The target is a Gordonia protein of peptidase inhibitor family I36.

Target sequence: MKSTHTRLATAGASLALAAGALAVGTSSATAAPIAPSCDVGQYTVTSVVTAKSAATICQWGNGDLEYRGVARSTGNTLCIPVSGVYAQENGSGRYYYVAYNNGYKYSVFDGLGLSIVGPDGILISSEDAL

Starting nanobody, numbered sequentially along the chain: EVQLVESGGGLVQPGGSLRLSCAASGFTSRFEVMGWFRQAPGQEREFVAAIFTKFGVKDYSDSAEGRFTISRDNAKNTVYLQMNSLKPEDTGVYFCARTSFESRGTNARVWGQGTQVTVSS

Computed backbone of the complex, before any changes:
Amino acid sequence: MKSTHTRLATAGASLALAAGALAVGTSSATAAPIAPSCDVGQYTVTSVVTAKSAATICQWGNGDLEYRGVARSTGNTLCIPVSGVYAQENGSGRYYYVAYNNGYKYSVFDGLGLSIVGPDGILISSEDAL
Amino acid sequence: EVQLVESGGGLVQPGGSLRLSCAASGFTSRFEVMGWFRQAPGQEREFVAAIFTKFGVKDYSDSAEGRFTISRDNAKNTVYLQMNSLKPEDTGVYFCARTSFESRGTNARVWGQGTQVTVSS
């Protein structure tokens, strides 16, 4: 697990059919977060929804991975290639996914949460999955 | 302003164990990843282990995997490295650092002063 090489071959697009999580219905002034959808021709690998954000890892038929994120307060979205996939090394058999945009590092920890690190290397956000 | 202080180094025989500690102060809640690096005389610093402090996700070098365990106590802002089955080639100064998990490189923004680990008969 020591490099950005696929410590693991893309586990095959055939796997994960993580349903987009849907925060239901508590009637707050703020709608519950919804994970971004993948495009036609992509499969959902995993989704993580947090208090302030959501992200989905999508896979094209050729195996390429894509990070799709949304910030809830602004509705701002981001769609960028995944630059690395790594095992979590906690016995779960799950992965985490890293993508970069303009020096920002976006990490999706399957089953655990999301983090964002700014170009200066300082943690901007780190939130548990709901 | 952020300070990292390592402790727990020492002299140990081959096959022995040591537990290193890294106490962090200052803006520690802003660190995503904490790691351990080591430097033998005449060599460059090398990655040993890292942990995502919030989620507990870990990474190890090939030489550390199976023998060393990184862990954290977020209430104490402390990261630990349990080193078992120590070998003479593990000898060096061990540094705690804030680092980028993916790069494993030495571009960390904050380093401790280091603690000496010596494995010899």
């Amino acid at each position: 697990m020591k490099s950005t090489h696929t410590r693991l071959a893309t586990a095959g697009a055939s796997l994960a059919l993580a349903a987009g999580a849907l925060a239901v219905g508590t009637s707050s002034a703020t709608a519950a977060p919804i994970a971004p959808s993948c495009d036609v021709g992509q499969y959902t690998v995993t989704s993580v929804v947090t208090a302030k954000s959501a992200a989905t890892i999508c896979q094209w038929g050729n195996g390429d991975l894509e990070y799709r994120g949304v910030a809830r307060s602004t509705g701002n979205t981001l769609c960028i290639p995944v630059s690395g996939v790594y095992a979590q090394e906690n016995g779960s058999g799950r992965y985490y996914y890293v993508a970069y945009n303009n020096g920002y590092k976006y990490s999706v920890f399957d089953g655990l949460g999301l983090s964002i690190v700014g170009p200066d290397g300082i943690l901007i956000s780190s939130e548990d999955a709901l | 302003e952020v300070q990292l202080v390592e402790s727990g180094g020492g002299l140990v025989q081959p096959g022995g164990s040591l537990r290193l500690s890294c106490a962090a102060s200052g803006f520690t809640s802003r660190f995503e990843v904490m790691g351990w690096f080591r430097q033998a005389p005449g060599q460059e610093r090398e990655f040993v282990a890292a942990i995502f402090t919030k989620f507990g996700v870990k990474d190890y070098s090939d030489s550390a995997e199976g023998r060393f365990t990184i862990s954290r106590d977020n209430a104490k802002n402390t990261v630990y490295l349990q080193m078992n089955s120590l070998k003479p080639e593990d000898t060096g100064v061990y540094f705690c650092a804030r680092t980028s998990f993916e790069s494993r490189g030495t571009n960390a923004r904050v380093w401790g002063q280091g603690t000496q680990v010596t494995v010899s008969s």

Nothing here is measured in a lab: the structures and the effects of mutations are all computational predictions.

The first round's verdict on Phe55→Leu/Phe101→Tyr in the binder: predicted binding is greatly worsened. In the parent sequence, Phe55 of CDR2 lies against target Phe109, Leu112, Gly113, Leu114 and Glu127, while Phe101 of CDR3 meets target Tyr96. Leucine may fill the first patch less well, but the variant cannot be placed reliably and neither mutation is isolated.

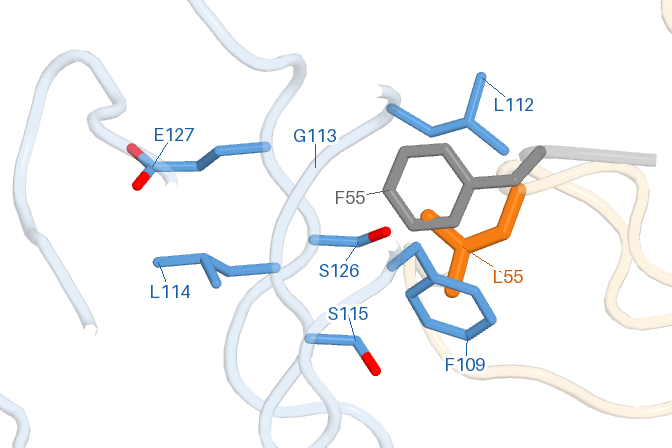
Phe55→Leu overlaid on the parent pose, with the old side chain gray, the new one orange, and target residues, including Phe109, Leu112 and Leu114, blue. The close-ups each come from a single predicted structure, whose polar contacts are dashed; a bond that most other predictions lack is treated as absent in the text.

As a result of Lys58→Arg/Ser100→Arg, predicted affinity decreases sharply. Lys58 in CDR2 only grazes target Gln88 and Glu89, as Ser100 in CDR3 does target Lys105. An arginine near that lysine could be repelled, though there is no dependable model of the variant complex to check.

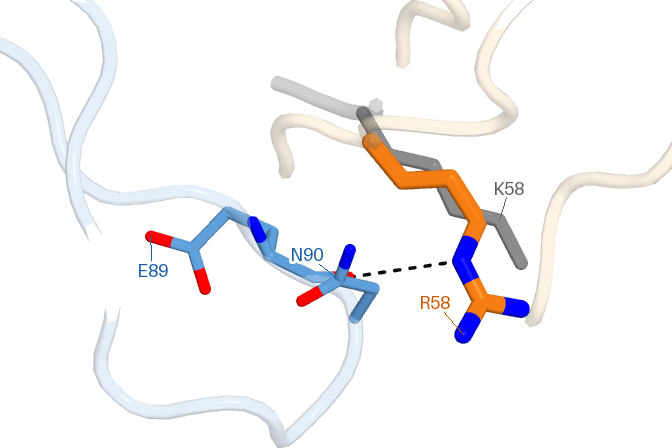
Lys58→Arg beside target Glu89 and Asn90.

Consider Arg109→Asp. Relative to the parent sequence, modelled affinity is about the same. This CDR3 arginine gives up a hydrogen bond to the backbone of target Asp120, and aspartate makes no lasting contact, so the bond seems dispensable. The starting design remains the parent sequence.

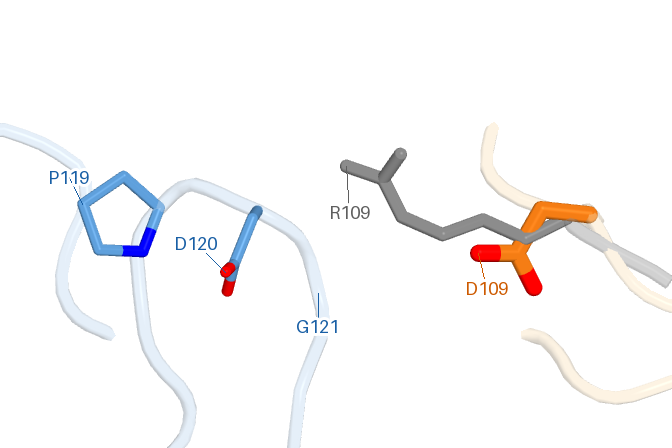
Arg109→Asp near target Pro119, Asp120 and Gly121.

Against the parent sequence, the Lys54→Arg/Ser100→Asp variant is predicted to bind far better. In CDR2, Arg54 keeps the salt bridge to target Asp128 and adds a hydrogen bond to the backbone of target Ser126, as its broad guanidinium group allows. Asp100 has no stable contact, though its charge may suit nearby target Lys105. Binder Glu102 also gains packing and a hydrogen bond with target Tyr96. The credit cannot be divided, and both mutations are carried forward.

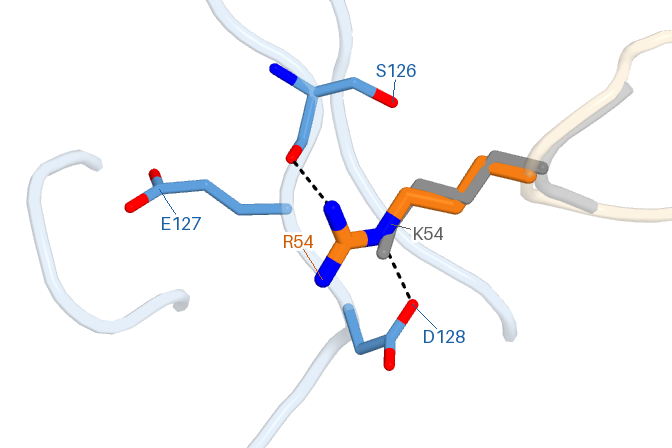
Lys54→Arg alongside target Ser126, Glu127 and Asp128.

The verdict on Glu32→Gly/Phe55→Leu: computed binding is much worsened, with no reliable placement on the target. Glycine removes a CDR1 side chain that forms a salt bridge with target Lys105, hydrogen-bonds to Ser115 and rests against Val117 and Leu123. Leucine again takes the aromatic ring from binder position 55. Either loss could be responsible.

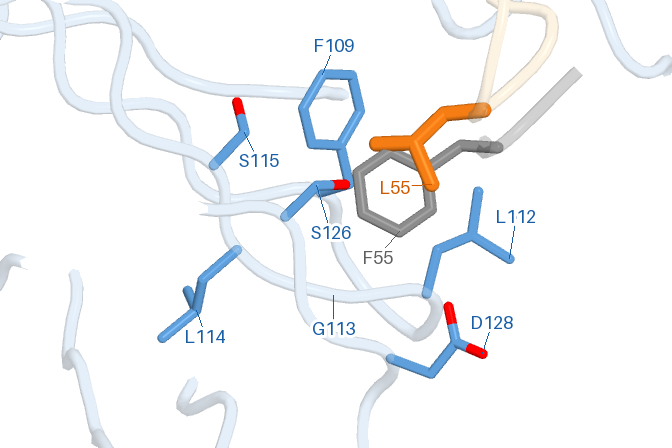
Phe55→Leu among target Phe109, Leu112, Gly113 and Leu114.

As a result of Phe52→Val/Val57→Gln, expected affinity falls steeply. In the parent's CDR2, Phe52 sits against target Tyr96 and Phe109, and Val57 against target Gln88 and Phe109. Shrinking one and making the other polar plausibly weakens the hydrophobic cover over those rings, although the variant's pose is too uncertain to show it.

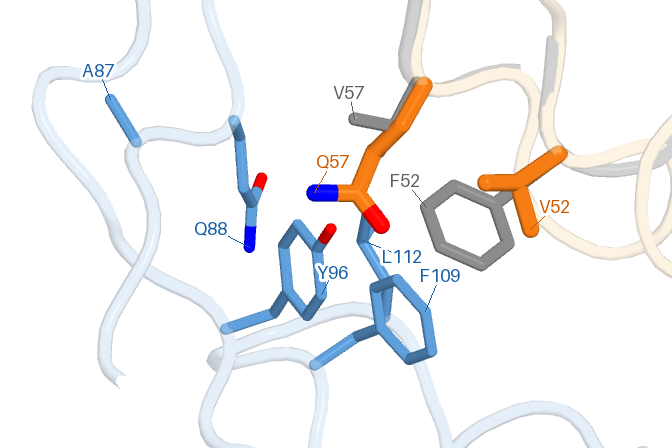
Phe52→Val/Val57→Gln overlaid on the parent pose, with target Gln88, Tyr96 and Phe109.

Consider Phe52→Lys/Glu102→Ser for the next round. Predicted affinity is greatly lowered, and no convincing complex emerges. Lysine would put a charge against the target's aromatic rings. Serine is uncharged and probably too short to replace Glu102, which reaches from CDR3 to pack against target Tyr86 and Tyr96, hydrogen-bond to the latter and pair with Lys105.

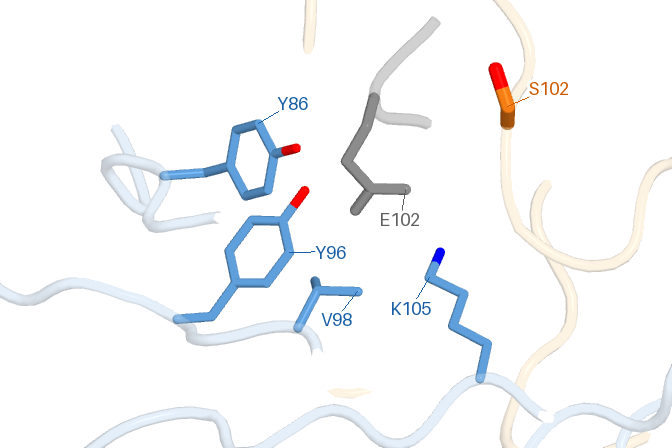
Glu102→Ser overlaid on the parent pose, with target Tyr86, Tyr96 and Lys105.

The Phe52→Leu/Lys58→Arg variant is predicted to bind far worse than the parent sequence, and its position on the target is unresolved. Leucine stays hydrophobic but lacks a flat ring to set against target Tyr96 and Phe109. Lys58→Arg also features in an earlier large drop, however, so this conservative mutation cannot be assumed harmless.

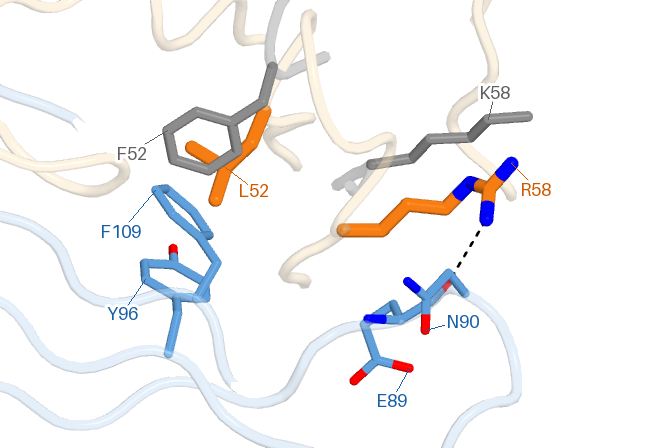
Phe52→Leu/Lys58→Arg with target Glu89, Asn90, Tyr96 and Phe109.

The verdict on Phe52→Ile/Glu102→Phe: modelled binding is severely worsened. Isoleucine removes the ring at binder position 52, and phenylalanine cannot reproduce glutamate's polar bonds to target Tyr96 and Lys105. Hydrophobicity alone seems insufficient for this pair of positions, though no trustworthy pose supports that reading.

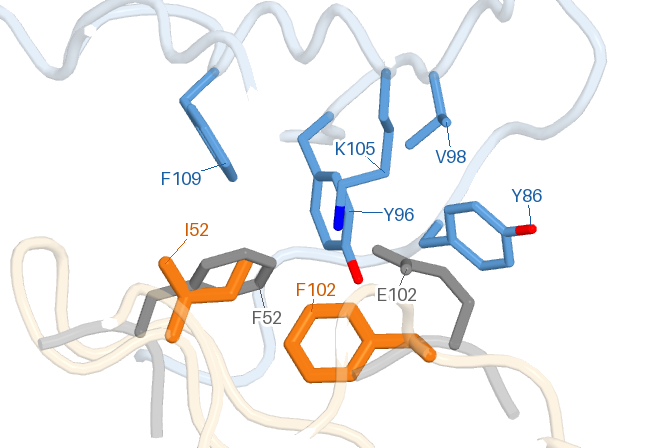
Phe52→Ile/Glu102→Phe with target Tyr86, Tyr96, Lys105 and Phe109.

As a result of Arg30→Lys/Phe31→Ile, predicted affinity increases. In CDR1, Lys30 lies against target Ile122 and makes a backbone-to-backbone hydrogen bond with Leu123, just as arginine does. Ile31, like phenylalanine, only brushes target Leu123. The contacts do not explain the gain. Both mutations enter the parent sequence.

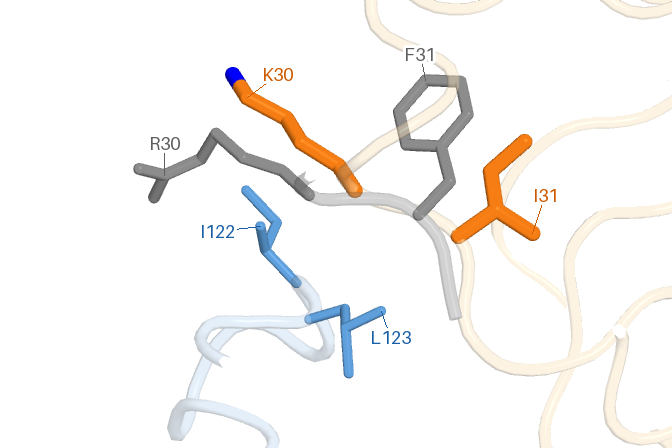
Arg30→Lys/Phe31→Ile beside target Ile122 and Leu123.

Consider Arg109→Asp again. Relative to the current parent sequence, computed affinity is raised, and the mutation is kept. Arginine's backbone hydrogen bond to target Asp120 and its packing against Gly121 give way to a glancing contact with Asp120. Binder Glu32 also loses its salt bridge to target Lys105. These losses do not account for an improvement, but the contrast with the third round suggests that the effect depends on the surrounding sequence.

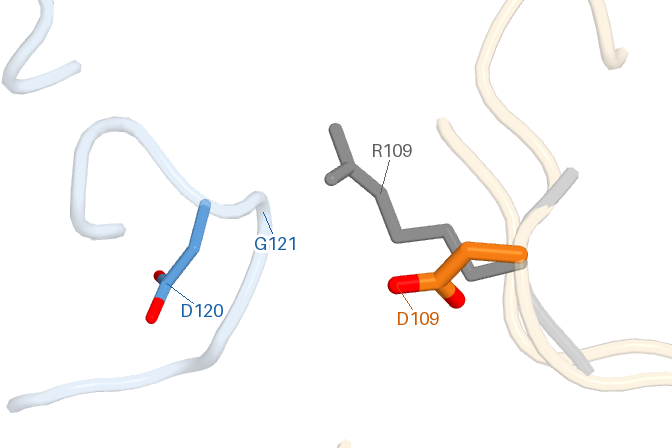
Arg109→Asp near target Asp120 and Gly121.

Compared with this parent sequence, the Arg54→Thr/Glu102→Leu variant is expected to bind far worse. Thr54 touches target Leu123 and Ser126 but loses the Asp128 salt bridge and the bond to the Ser126 backbone. Leu102 retains only the packing against target Tyr86. Losing charge pairing at both positions is a likely cause, and renewed contacts from binder Glu32 to target Lys105 and binder Phe101 to target Tyr96 do not compensate.

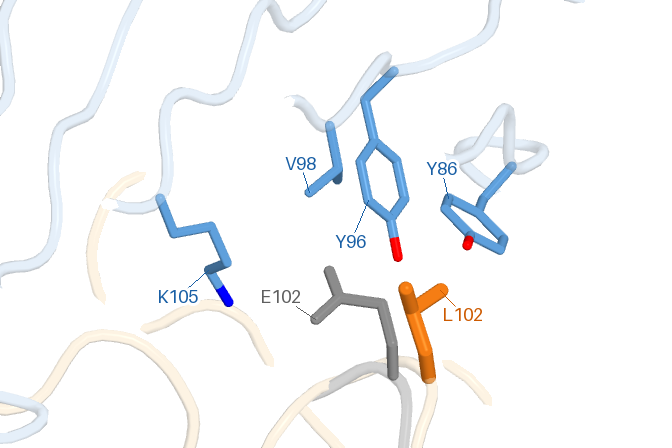
Glu102→Leu with target Tyr86, Tyr96, Val98 and Lys105.

The verdict on Ile31→Thr/Arg98→Met: predicted binding is greatly worsened. Binder position 31 still only skims target Leu123, and CDR3 position 98 loses just a marginal contact with target Ile122. Binder Glu32 even regains its salt bridge, and Glu102 adds packing against target Val98. The contacts leave the drop unexplained; an effect on the binder's own loops is possible.

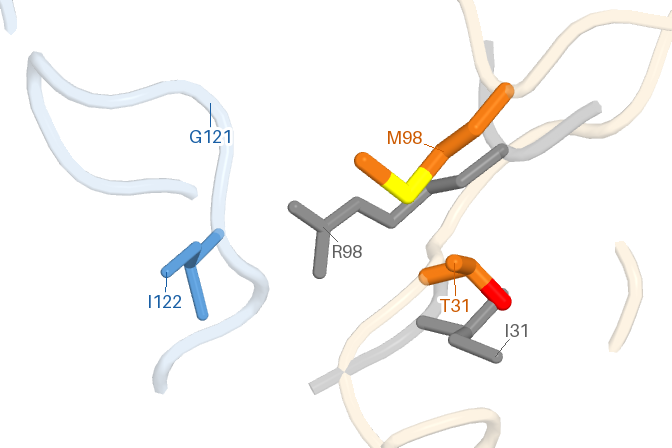
Ile31→Thr/Arg98→Met near target Gly121 and Ile122.

As a result of Glu32→Arg/Phe55→Trp, modelled affinity decreases sharply, and the binder sits differently. Arg32 abandons target Ser115, Val117 and Leu123, perhaps repelled by Lys105. Trp55 still covers target Phe109, Leu112 and Gly113, but trades Leu114 and Glu127 for hydrogen bonds to Asn90 and Asp128. Either the reversed charge or the larger ring could drive the shift.

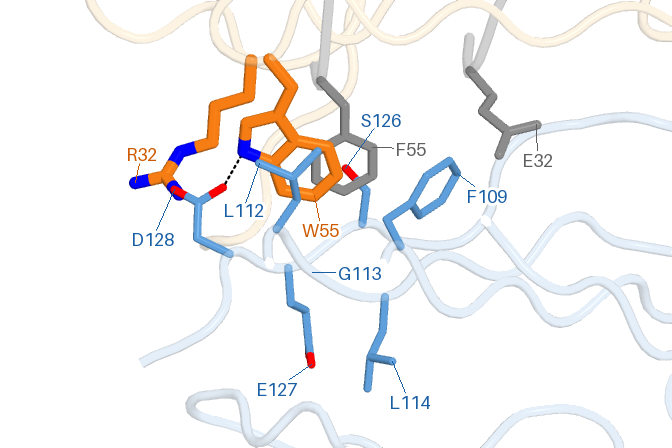
Glu32→Arg/Phe55→Trp with target Phe109, Leu112, Leu114 and Asp128.

Consider Ser29→Met/Glu102→Trp. Predicted affinity is much lowered, and the binder finds no well-defined position. Ser29 in CDR1 hardly reaches target Leu123, so suspicion falls more on Trp102, which replaces the partner of target Lys105 with a bulky neutral ring. This round does not separate the two.

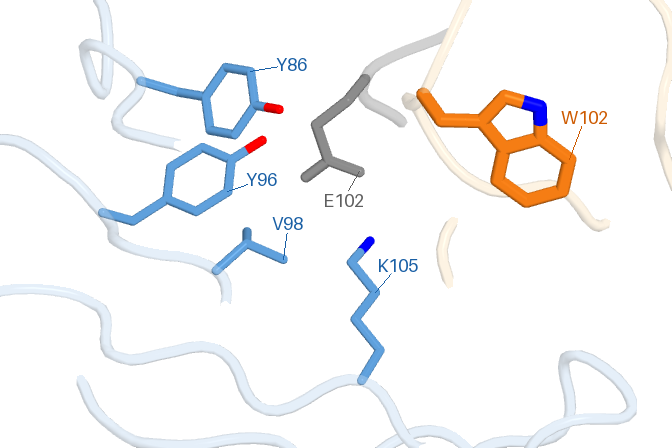
Glu102→Trp overlaid on the parent pose, with target Tyr86, Tyr96 and Lys105.

The Arg54→His/Val57→Ser variant is predicted to bind worse than the parent sequence. His54 hydrogen-bonds to target Asp128 in place of the salt bridge and loses the bond to the Ser126 backbone. Ser57 gives up packing against target Gln88 and Phe109 for a bond to the Gln88 backbone. Binder Lys30 also loses its hold on target Ile122 and Leu123. These losses apparently outweigh new contacts from binder Arg98 to target Asp120 and Gly121, and from binder Phe101 to target Glu89.

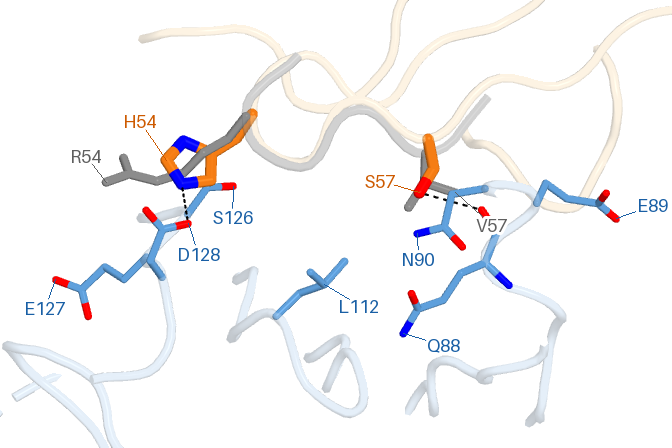
Arg54→His/Val57→Ser with target Gln88, Ser126 and Asp128.

The top-ranked design carries Arg30→Lys/Phe31→Ile/Lys54→Arg/Ser100→Asp/Arg109→Asp. It has a confidently modelled interface and is predicted to bind far better than the start.

Final sequence: EVQLVESGGGLVQPGGSLRLSCAASGFTSKIEVMGWFRQAPGQEREFVAAIFTRFGVKDYSDSAEGRFTISRDNAKNTVYLQMNSLKPEDTGVYFCARTDFESRGTNADVWGQGTQVTVSS

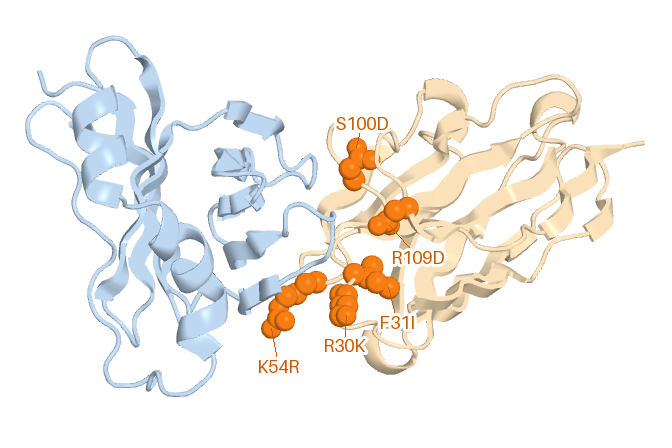
The whole final complex, with the target pale blue, the binder pale orange and side chains that differ from the start as orange spheres.

The predictions favor a binder that covers the target's exposed strands with a hydrophobic CDR2 and pairs with the charges nearby. That means Phe52 against target Tyr96 and Phe109, Phe55 on the patch around target Leu112 and Leu114, and a small nonpolar Val57. Around this core, they favor Arg54 for target Asp128 and the Ser126 backbone, Glu102 for target Lys105 and Tyr96, and Glu32 for target Ser115. The backbone of Lys30 holds the target loop at Leu123. Ile31, Arg98, Asp100 and Asp109 belong to the favored sequence despite little direct contact.

The predictions disfavor variants that replace either CDR2 phenylalanine, remove the charge at binder positions 32, 54, 98 or 102, make position 57 polar, or put arginine at 58 or 100. Each of those mutations comes paired with another, so these preferences are inferences; only Arg109→Asp is tested alone.